# Reviewing a nanobody against L-2-amino-thiazoline-4-carboxylic acid hydrolase

The binder covers a surface of helices, loops and a short stretch of strand, where hydrophobic side chains lie among acidic ones. This surface belongs to L-2-amino-thiazoline-4-carboxylic acid hydrolase from Desulfatibacillum aliphaticivorans, and the binder is a 120-residue nanobody. All structures and binding effects here come from computer prediction, not from experiment.

Target sequence: MLSKINFDPAMLWQWGAMQAMTSIKVLKTVEEKCGAEGQKLVLDSLWQVGYDIGRQITENTQVPDDMSTGEWVSFYATVINRIAYASLESALVDSEEKVSFHIDWRPHQDHYKPFDCRVQRYFVQGMIDASMDFMKSQGREKVWNVEFKSPIPAGAETCFFTMEKGGPDQKRKWGGCTRLIEEKALDLAVKRKAEKD

Starting nanobody: QVQLQESGGGLVQPGGSLRLSCAASGSVSGLFSMGWYRQTPGNQRELVATIRGGRSPIYADSLKGRFTISRENAENTVYLQMNSLKPEDTAIYYCKYLQQIGALLVESYWGQGTQVTVSS

Predicted starting complex, target first:
């Protein structure tokens, strides 16, 4: 027992909730005041935070050289889910080159509407992109496309996303579902602003 | 340290079946996954199947539908049911145990291997 460090689990949970609520509140305010241009700046910043954290994770990860691609993807996706969602992982493994995940529970769901969870998407994408750069630096380059298929912000009961092996020169795509969420968010921001005015 | 005891290999005719087992013992806490790899002469070990507690298994694409991995939690034992065996399935089959000993620290352990020979 560390007498100089004494965190109550409930207080630790509250600190996590405050950070999650801060991120979505900032995003909503910028969407209302600055529209699409402001939204992009916040989303890019969230991506950068995710990327920086992802780099810290991969730089401190010690795994055996003999991990298969499927084992590595399962391991790293689990780390992302723990960090980004603090959730029970539901995985559906389709093949060595495709892994699907369901997240059945979200942190702070008492403080988030389902659509508000969209803020976590960009953080997670940054972490995934850092992992891809790490794999490339280790000579294990396989381009892995990540797509959020049925996220809770789009009305699904669980978040469903896939990681699929891509071609060696294939550029990473930001999925069409993401663009629809961004457009919906801007439409809602216009509505909220009109109601205040 | 984790020790792995493999069994169930042997000689079988094409179209036949074998069931491999692998029991893990020693310092077995922190199980991340268990699985099977195989190796033919002159080649590197290749994935056959892995399984993680409470998750769907991962299989090599070429083996999908013919091989089934399962795990018995109480004994830290995994099984590989191999059906419709073909001569190209002839290999040494190795059990692999991935142990998570820290949030970002994983170690692997390998069994001694068991020979599977499918005569044509």
């Amino acid at each position: 027992m560390l007498s100089k460090i004494n965190f109550d689990p409930a207080m630790l949970w509250q600190w996590g909730a405050m950070q999650a609520m801060t991120s979505i509140k900032v995003l909503k305010t910028v969407e209302e005041k600055c529209g699409a241009e402001g939204q992009k700046l916040v989303l890019d910043s969230l991506w950068q935070v995710g990327y920086d954290i992802g780099r810290q994770i991969t730089e401190n990860t010690q795994v055996p050289d003999d991990m298969s691609t499927g084992e590595w993807v399962s391991f790293y996706a689990t780390v992302i889910n723990r960090i980004a969602y603090a959730s029970l992982e539901s995985a559906l493994v389709d093949s060595e080159e495709k892994v699907s995940f369901h997240i059945d529970w979200r942190p702070h769901q008492d403080h988030y509407k389902p659509f508000d969870c969209r803020v976590q998407r960009y953080f997670v994408q940054g972490m995934i992109d850092a992992s891809m750069d790490f794999m490339k630096s280790q000579g294990r380059e396989k381009v892995w496309n990540v797509e959020f298929k049925s996220p809770i912000p789009a009305g699904a009961e669980t978040c469903f996303f896939t990681m699929e092996k891509g071609g060696p020169d294939q550029k990473r795509k930001w999925g069409g579902c993401t663009r629809l969420i961004e457009e919906k968010a801007l439409d809602l921001a216009v509505k909220r602003k009109a109601e205040k005015d | 340290q984790v020790q792995l005891q493999e069994s169930g290999g042997g000689l079988v005719q094409p179209g036949g079946s074998l069931r491999l087992s692998c029991a893990a013992s020693g310092s077995v806490s922190g199980l991340f996954s268990m699985g099977w790899y195989r190796q033919t002469p002159g080649n590197q070990r290749e994935l056959v199947a892995t399984i993680r507690g409470g998750r769907s298994p991962i299989y090599a694409d070429s083996l999908k539908g013919r091989f089934t991995i399962s795990r018995e939690n109480a004994e830290n034992t995994v099984y590989l049911q191999m059906n419709s065996l073909k001569p190209e399935d002839t290999a040494i089959y190795y059990c692999k145990y991935l142990q998570q000993i820290g949030a970002l620290l994983v170690e692997s352990y390998w069994g001694q291997g068991t020979q599977v020979t499918v005569s044509s």

Numbering is sequential along each chain rather than by an antibody scheme. Every swap is in the binder, and each mutant is built on and compared with the running best, initially the starting nanobody.

## L98A and L105M

In CDR3, Leu98 rests on the target's Met67 and Glu71, and Leu105 on its Gln62. Once both swaps are introduced, the binder is predicted to become much weaker. No reliable bound arrangement emerges. Alanine probably leaves a gap at 98, but the two effects cannot be separated.

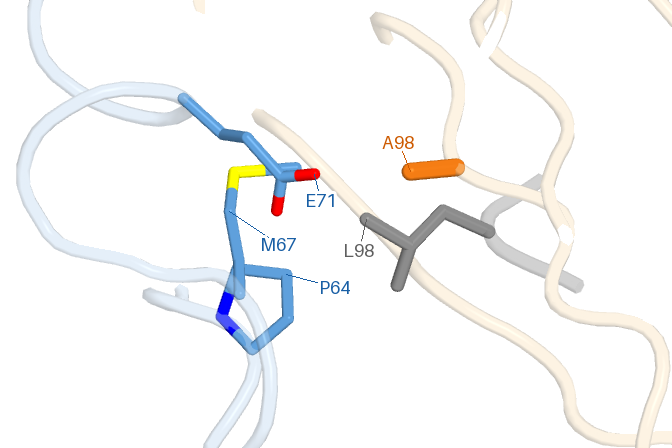
L98A beside target Pro64, Met67 and Glu71, with the old side chain gray, the new one orange and target residues blue. Each close-up shows one of several predicted models, with close polar atoms joined by dashes; the text counts only contacts that most of the models share.

## A103V and L105P

In CDR3, Ala103 grazes the target's Phe75, while Leu105 lies against its Gln62. The computed verdict is strongly destabilizing for binding, and the mutant has no dependable placement. Proline may distort the backbone between binder residues 104 and 106, which both hydrogen-bond to Gln62, though valine could also contribute.

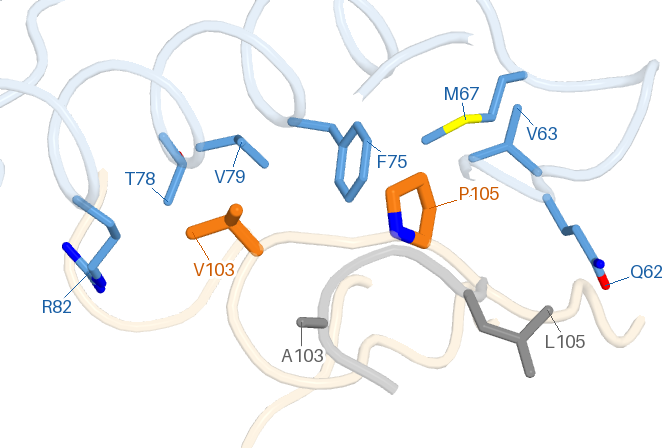
L105P and A103V laid onto the earlier pose, near target Gln62, Phe75 and Val79.

## T50L and R55Q

In CDR2, Thr50 touches the target's Glu71 and Arg55 forms a salt bridge with its Glu89. The likely effect of these swaps is that binding stays about the same, so neither is kept. Leu50 still meets Glu71, and Gln55 hydrogen-bonds to the backbone of target Ala91. The salt bridge appears replaceable.

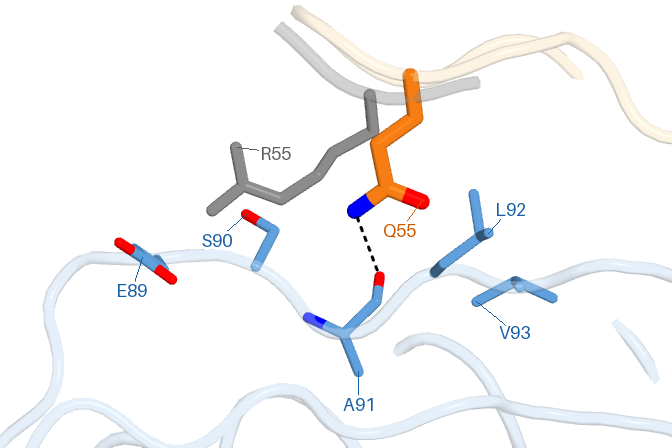
R55Q near target Glu89, Ser90 and Ala91.

## S33V, T50F, R55S and A103Y

Ser33 in CDR1 brushes the target's Glu71, which Thr50 also contacts. Arg55 pairs with target Glu89, and Ala103 skims Phe75. With all four swaps in place, the modelled binder becomes far weaker and cannot be placed reliably. Two new aromatic rings may crowd the interface, but no single swap can be blamed.

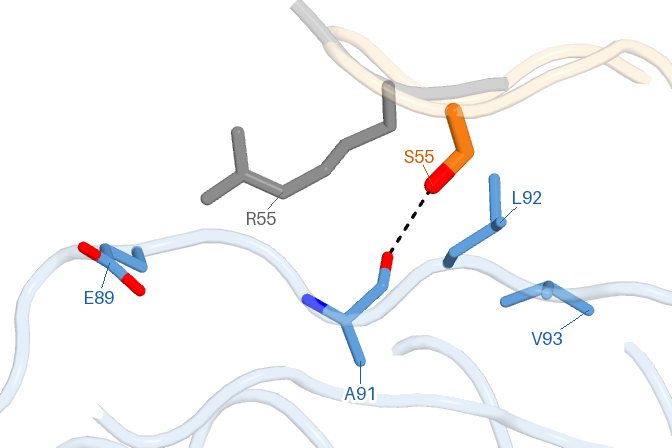
R55S near target Glu89, Ala91 and Val93.

## F32L, S56G, L98P and L104E

Phe32 leans on the target's Phe75, Ser56 grazes Ala91 through Val93, and Leu98 covers Met67 and Glu71. Leu104 nestles among target Ile57, Asn60, Thr61 and Val79, and bonds to Gln62 backbone to backbone. This set is predicted to destabilize binding severely, leaving no trustworthy complex. A charge in the partly hydrophobic niche at 104 and a proline at 98 are both plausible causes.

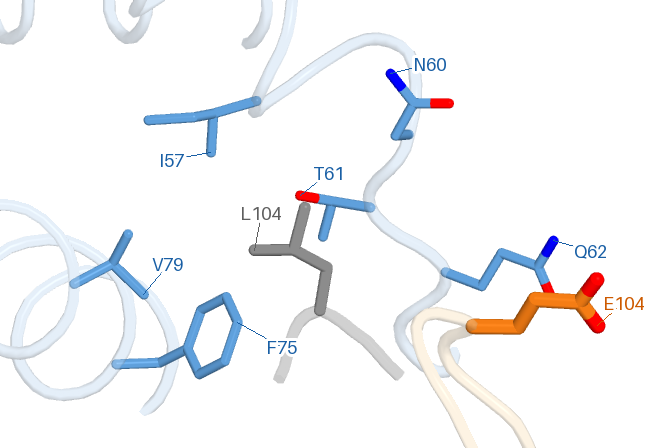
L104E laid onto the earlier pose, among target Ile57, Asn60, Thr61 and Val79.

## L104V and L105R

Leu104 occupies the niche by the target's Ile57 and Val79, and Leu105 flanks its Gln62. The expected effect is that binding gets weaker, and the bound position is uncertain. Valine may be too short for the niche, although arginine changes alongside it.

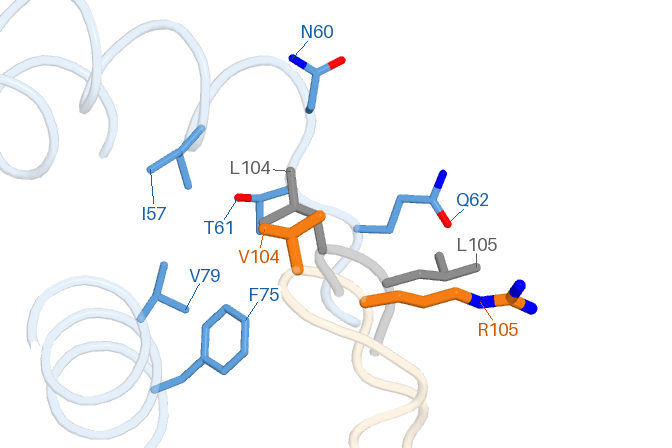
L104V and L105R near target Ile57, Gln62 and Val79.

## R52Y and K96I

Arg52 in CDR2 hydrogen-bonds to the target's Ser74 and Thr78, close to the like charge of its Arg82. Lys96 in CDR3 forms salt bridges with target Asp66 and Glu71. Once these swaps are made, the binder is predicted to be much weaker, with no convincing bound structure. Isoleucine cannot balance the two acids, which is one possible explanation.

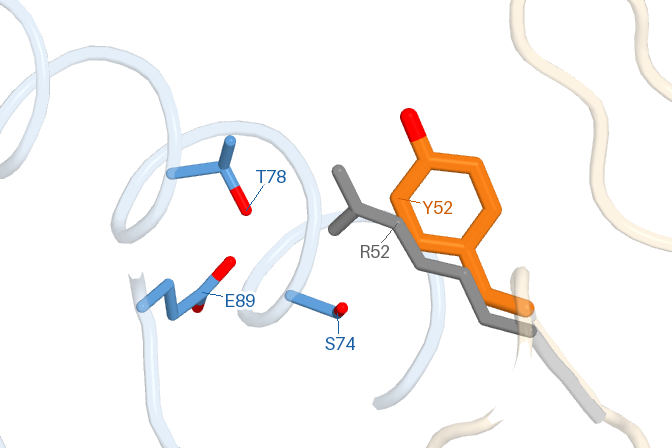
R52Y laid onto the earlier pose, near target Ser74, Thr78 and Glu89.

## L105R and V106L

Leu105 contacts the target's Gln62. Val106 bonds to that residue's backbone and sits against Val63, Pro64 and Phe75. The computed verdict is stabilizing for binding, and this mutant becomes the running best.

Arg105 adds a hydrogen bond to Gln62. Leu106 keeps the backbone bond and the contacts with Val63 and Phe75, while the binder's Leu98 takes over the contact with Pro64. Either swap could supply the gain. Because Arg105 is tolerated here, L104V looks the likelier cause of the loss when those two were paired.

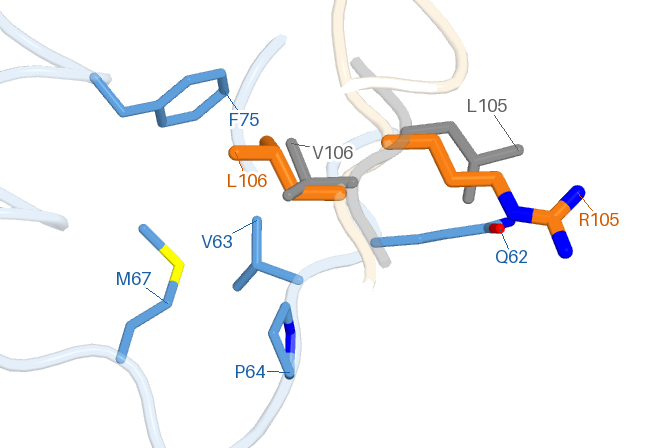
V106L and L105R near target Gln62, Val63, Pro64 and Phe75.

## R52Y

In the running best, Arg52 still hydrogen-bonds to the target's Ser74 and Thr78. The likely effect of R52Y is that binding gets stronger, so it joins L105R and V106L.

Tyr52 lies against target Gly70, Glu71 and Val93 and hydrogen-bonds to the Glu71 backbone. The binder's Phe32 also reaches Glu71, while its Tyr37 loses a hydrogen bond there. The ring probably covers this surface better than a flexible arginine does. This points to K96I as the source of the earlier loss, although the background has changed.

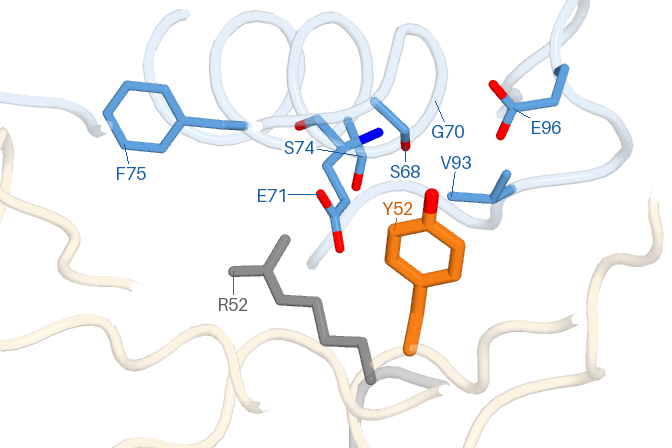
R52Y near target Gly70, Glu71, Ser74 and Val93.

## I58R, L104H, L106M and S108K

Ile58 in CDR2 rests on the target strand from Val93 to Ser95. Leu104 meets target Asn60 and Val79, Leu106 meets Val63, Met67 and Phe75, and Ser108 touches Pro64 and hydrogen-bonds to Asp66. With these four swaps, the binder is expected to become far weaker, and no credible arrangement is found. Several fitted side chains change at once, so the cause is unresolved.

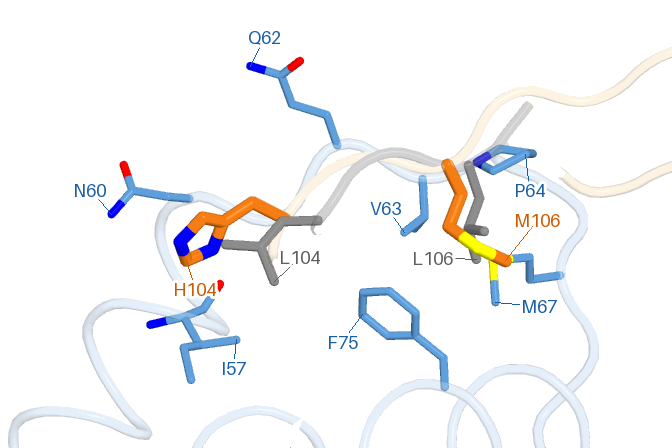
L104H and L106M near target Asn60, Gln62, Val63 and Phe75.

## S29F

Ser29 in CDR1 has no lasting contact with the target. The swap is predicted to be roughly neutral for binding and is not carried forward. Phe29 finds no steady partner either, so its ring presumably adds nothing to the interface.

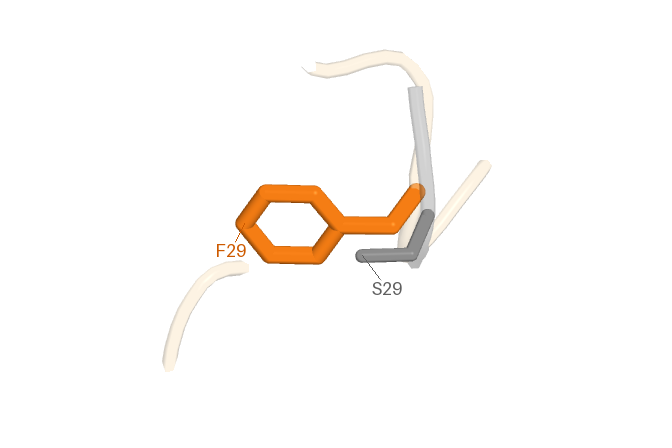
S29F, with no target residue close enough to be drawn.

## G54D, R55G, S56T and A103L

In CDR2, Gly54 and Ser56 make no steady contact, and Arg55 now only brushes the target's Ser90. Ala103 grazes target Phe75 and Val79. The expected effect is that binding gets stronger, and all four swaps enter the running best.

Leu103 reaches target Arg82 and Ile83. Asp54 and Gly55 hold no steady contacts, and Thr56 skims Val93. The binder's Ile58 gains target Glu96, while Tyr52 leaves Gly70. Leucine extending the hydrophobic contact is an attractive explanation, but a reshaped CDR2 could matter too.

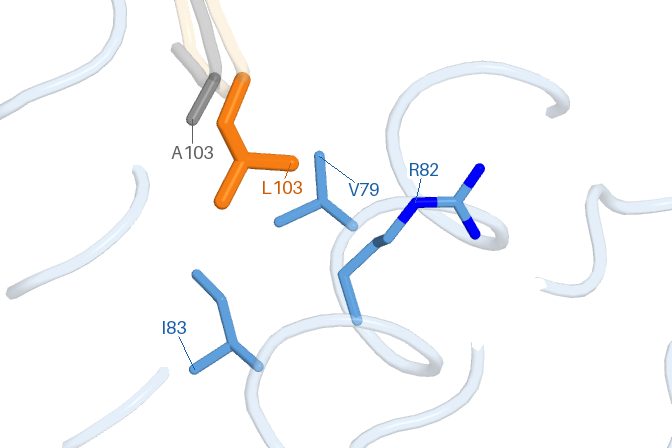
A103L near target Val79, Arg82 and Ile83.

## L98Y

Leu98 sits against the target's Pro64, Met67 and Glu71. Once L98Y is introduced, the binder is predicted to become much weaker.

Tyr98 keeps those contacts and even hydrogen-bonds to Glu71. However, the binder's Phe32 and Ser33 both lose their hold on Glu71, and its Leu47 leaves target Glu96. The larger ring probably displaces its neighbors. With the alanine and proline mutants, this suggests a site sized for leucine.

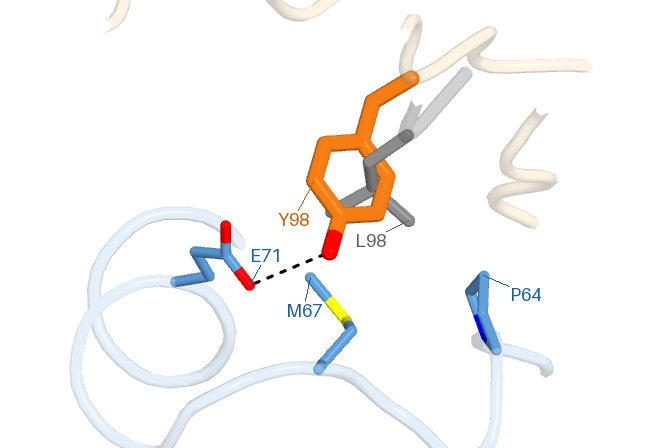
L98Y near target Pro64, Met67 and Glu71.

## S108Y

Ser108 in CDR3 touches the target's Pro64 and hydrogen-bonds to its Asp66. The computed verdict on this swap is sharply destabilizing for binding.

Tyr108 spreads across target Pro64, Asp66 and Met67 and hydrogen-bonds to Glu71. Yet the serine's bond to Asp66 disappears, as do Trp110's bond to Asp66, Lys96's bond to its backbone and Leu98's contact with Met67. Bulk here seems to break up a polar network worth more than the added surface.

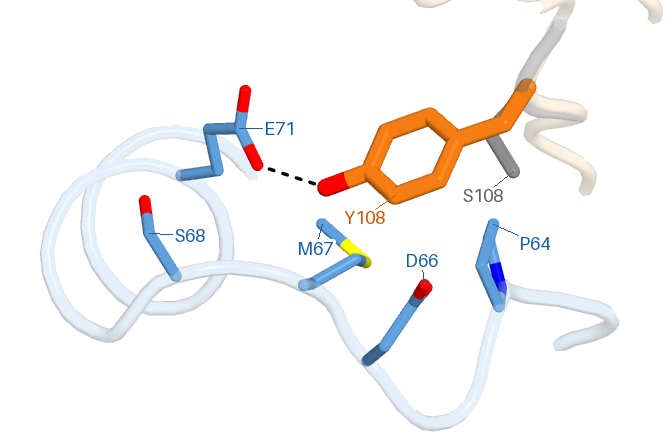
S108Y near target Pro64, Asp66, Met67 and Glu71.

## T50N, I58Y, K96Y and L106T

Thr50 grazes the target's Glu71, and Ile58 lies on its Val93, Ser95 and Glu96. Lys96 bridges target Asp66 and Glu71, while Leu106 contacts Val63, Met67 and Phe75. The likely effect is that binding gets far weaker, and the placement is unreliable. Losing the lysine's charge and the leucine's hydrophobic fit could each contribute.

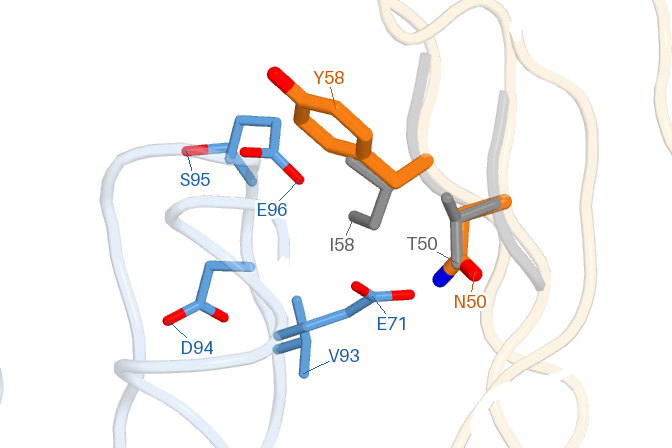
I58Y and T50N laid onto the earlier pose, near target Glu71, Val93, Ser95 and Glu96.

## The resulting design

The best design overall carries R52Y, G54D, R55G, S56T, A103L, L105R and V106L. It is predicted to bind far better than the start, with moderate confidence in the modelled interface.

Final nanobody: QVQLQESGGGLVQPGGSLRLSCAASGSVSGLFSMGWYRQTPGNQRELVATIYGDGTPIYADSLKGRFTISRENAENTVYLQMNSLKPEDTAIYYCKYLQQIGLLRLESYWGQGTQVTVSS

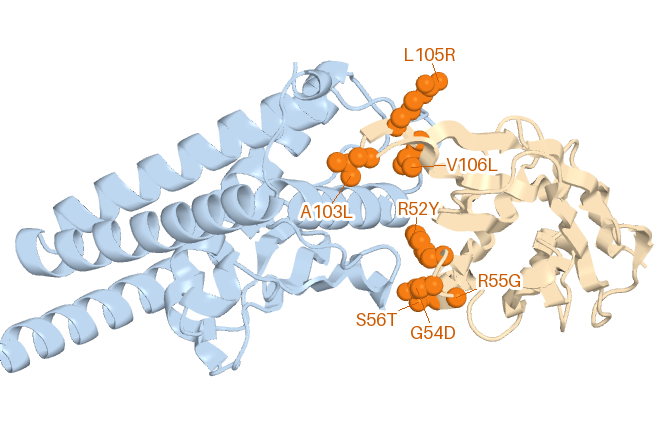
The whole final complex, with the target pale blue, the binder pale orange and side chains that differ from the start as orange spheres.

## What this target wants

The predictions favor a CDR3 that pairs its backbone with the target's Gln62 through positions 104 and 106. They favor leucines at 98, 103, 104 and 106 to cover the target's Pro64, Met67, Phe75, Val79 and Ile83, with arginine suitable at 105. Among these positions, only 98 is tested alone.

Around the target's acidic Asp66 and Glu71, the models favor a positive Lys96, a small polar Ser108 and hydrogen bonds from Ser33 and Trp110. Tyrosine at 52 is the one gain traced to a single swap. It shares target Val93 with Ile58, while Phe32 covers Phe75.

The predictions argue most clearly against tyrosine at 98 or 108, where a new hydrogen bond costs established contacts. Evidence from combined swaps also discourages removing the charge at 96, shortening or adding polarity to Leu104, and placing proline at 98 or 105. A ring at 29 and the salt bridge from 55 appear to offer little.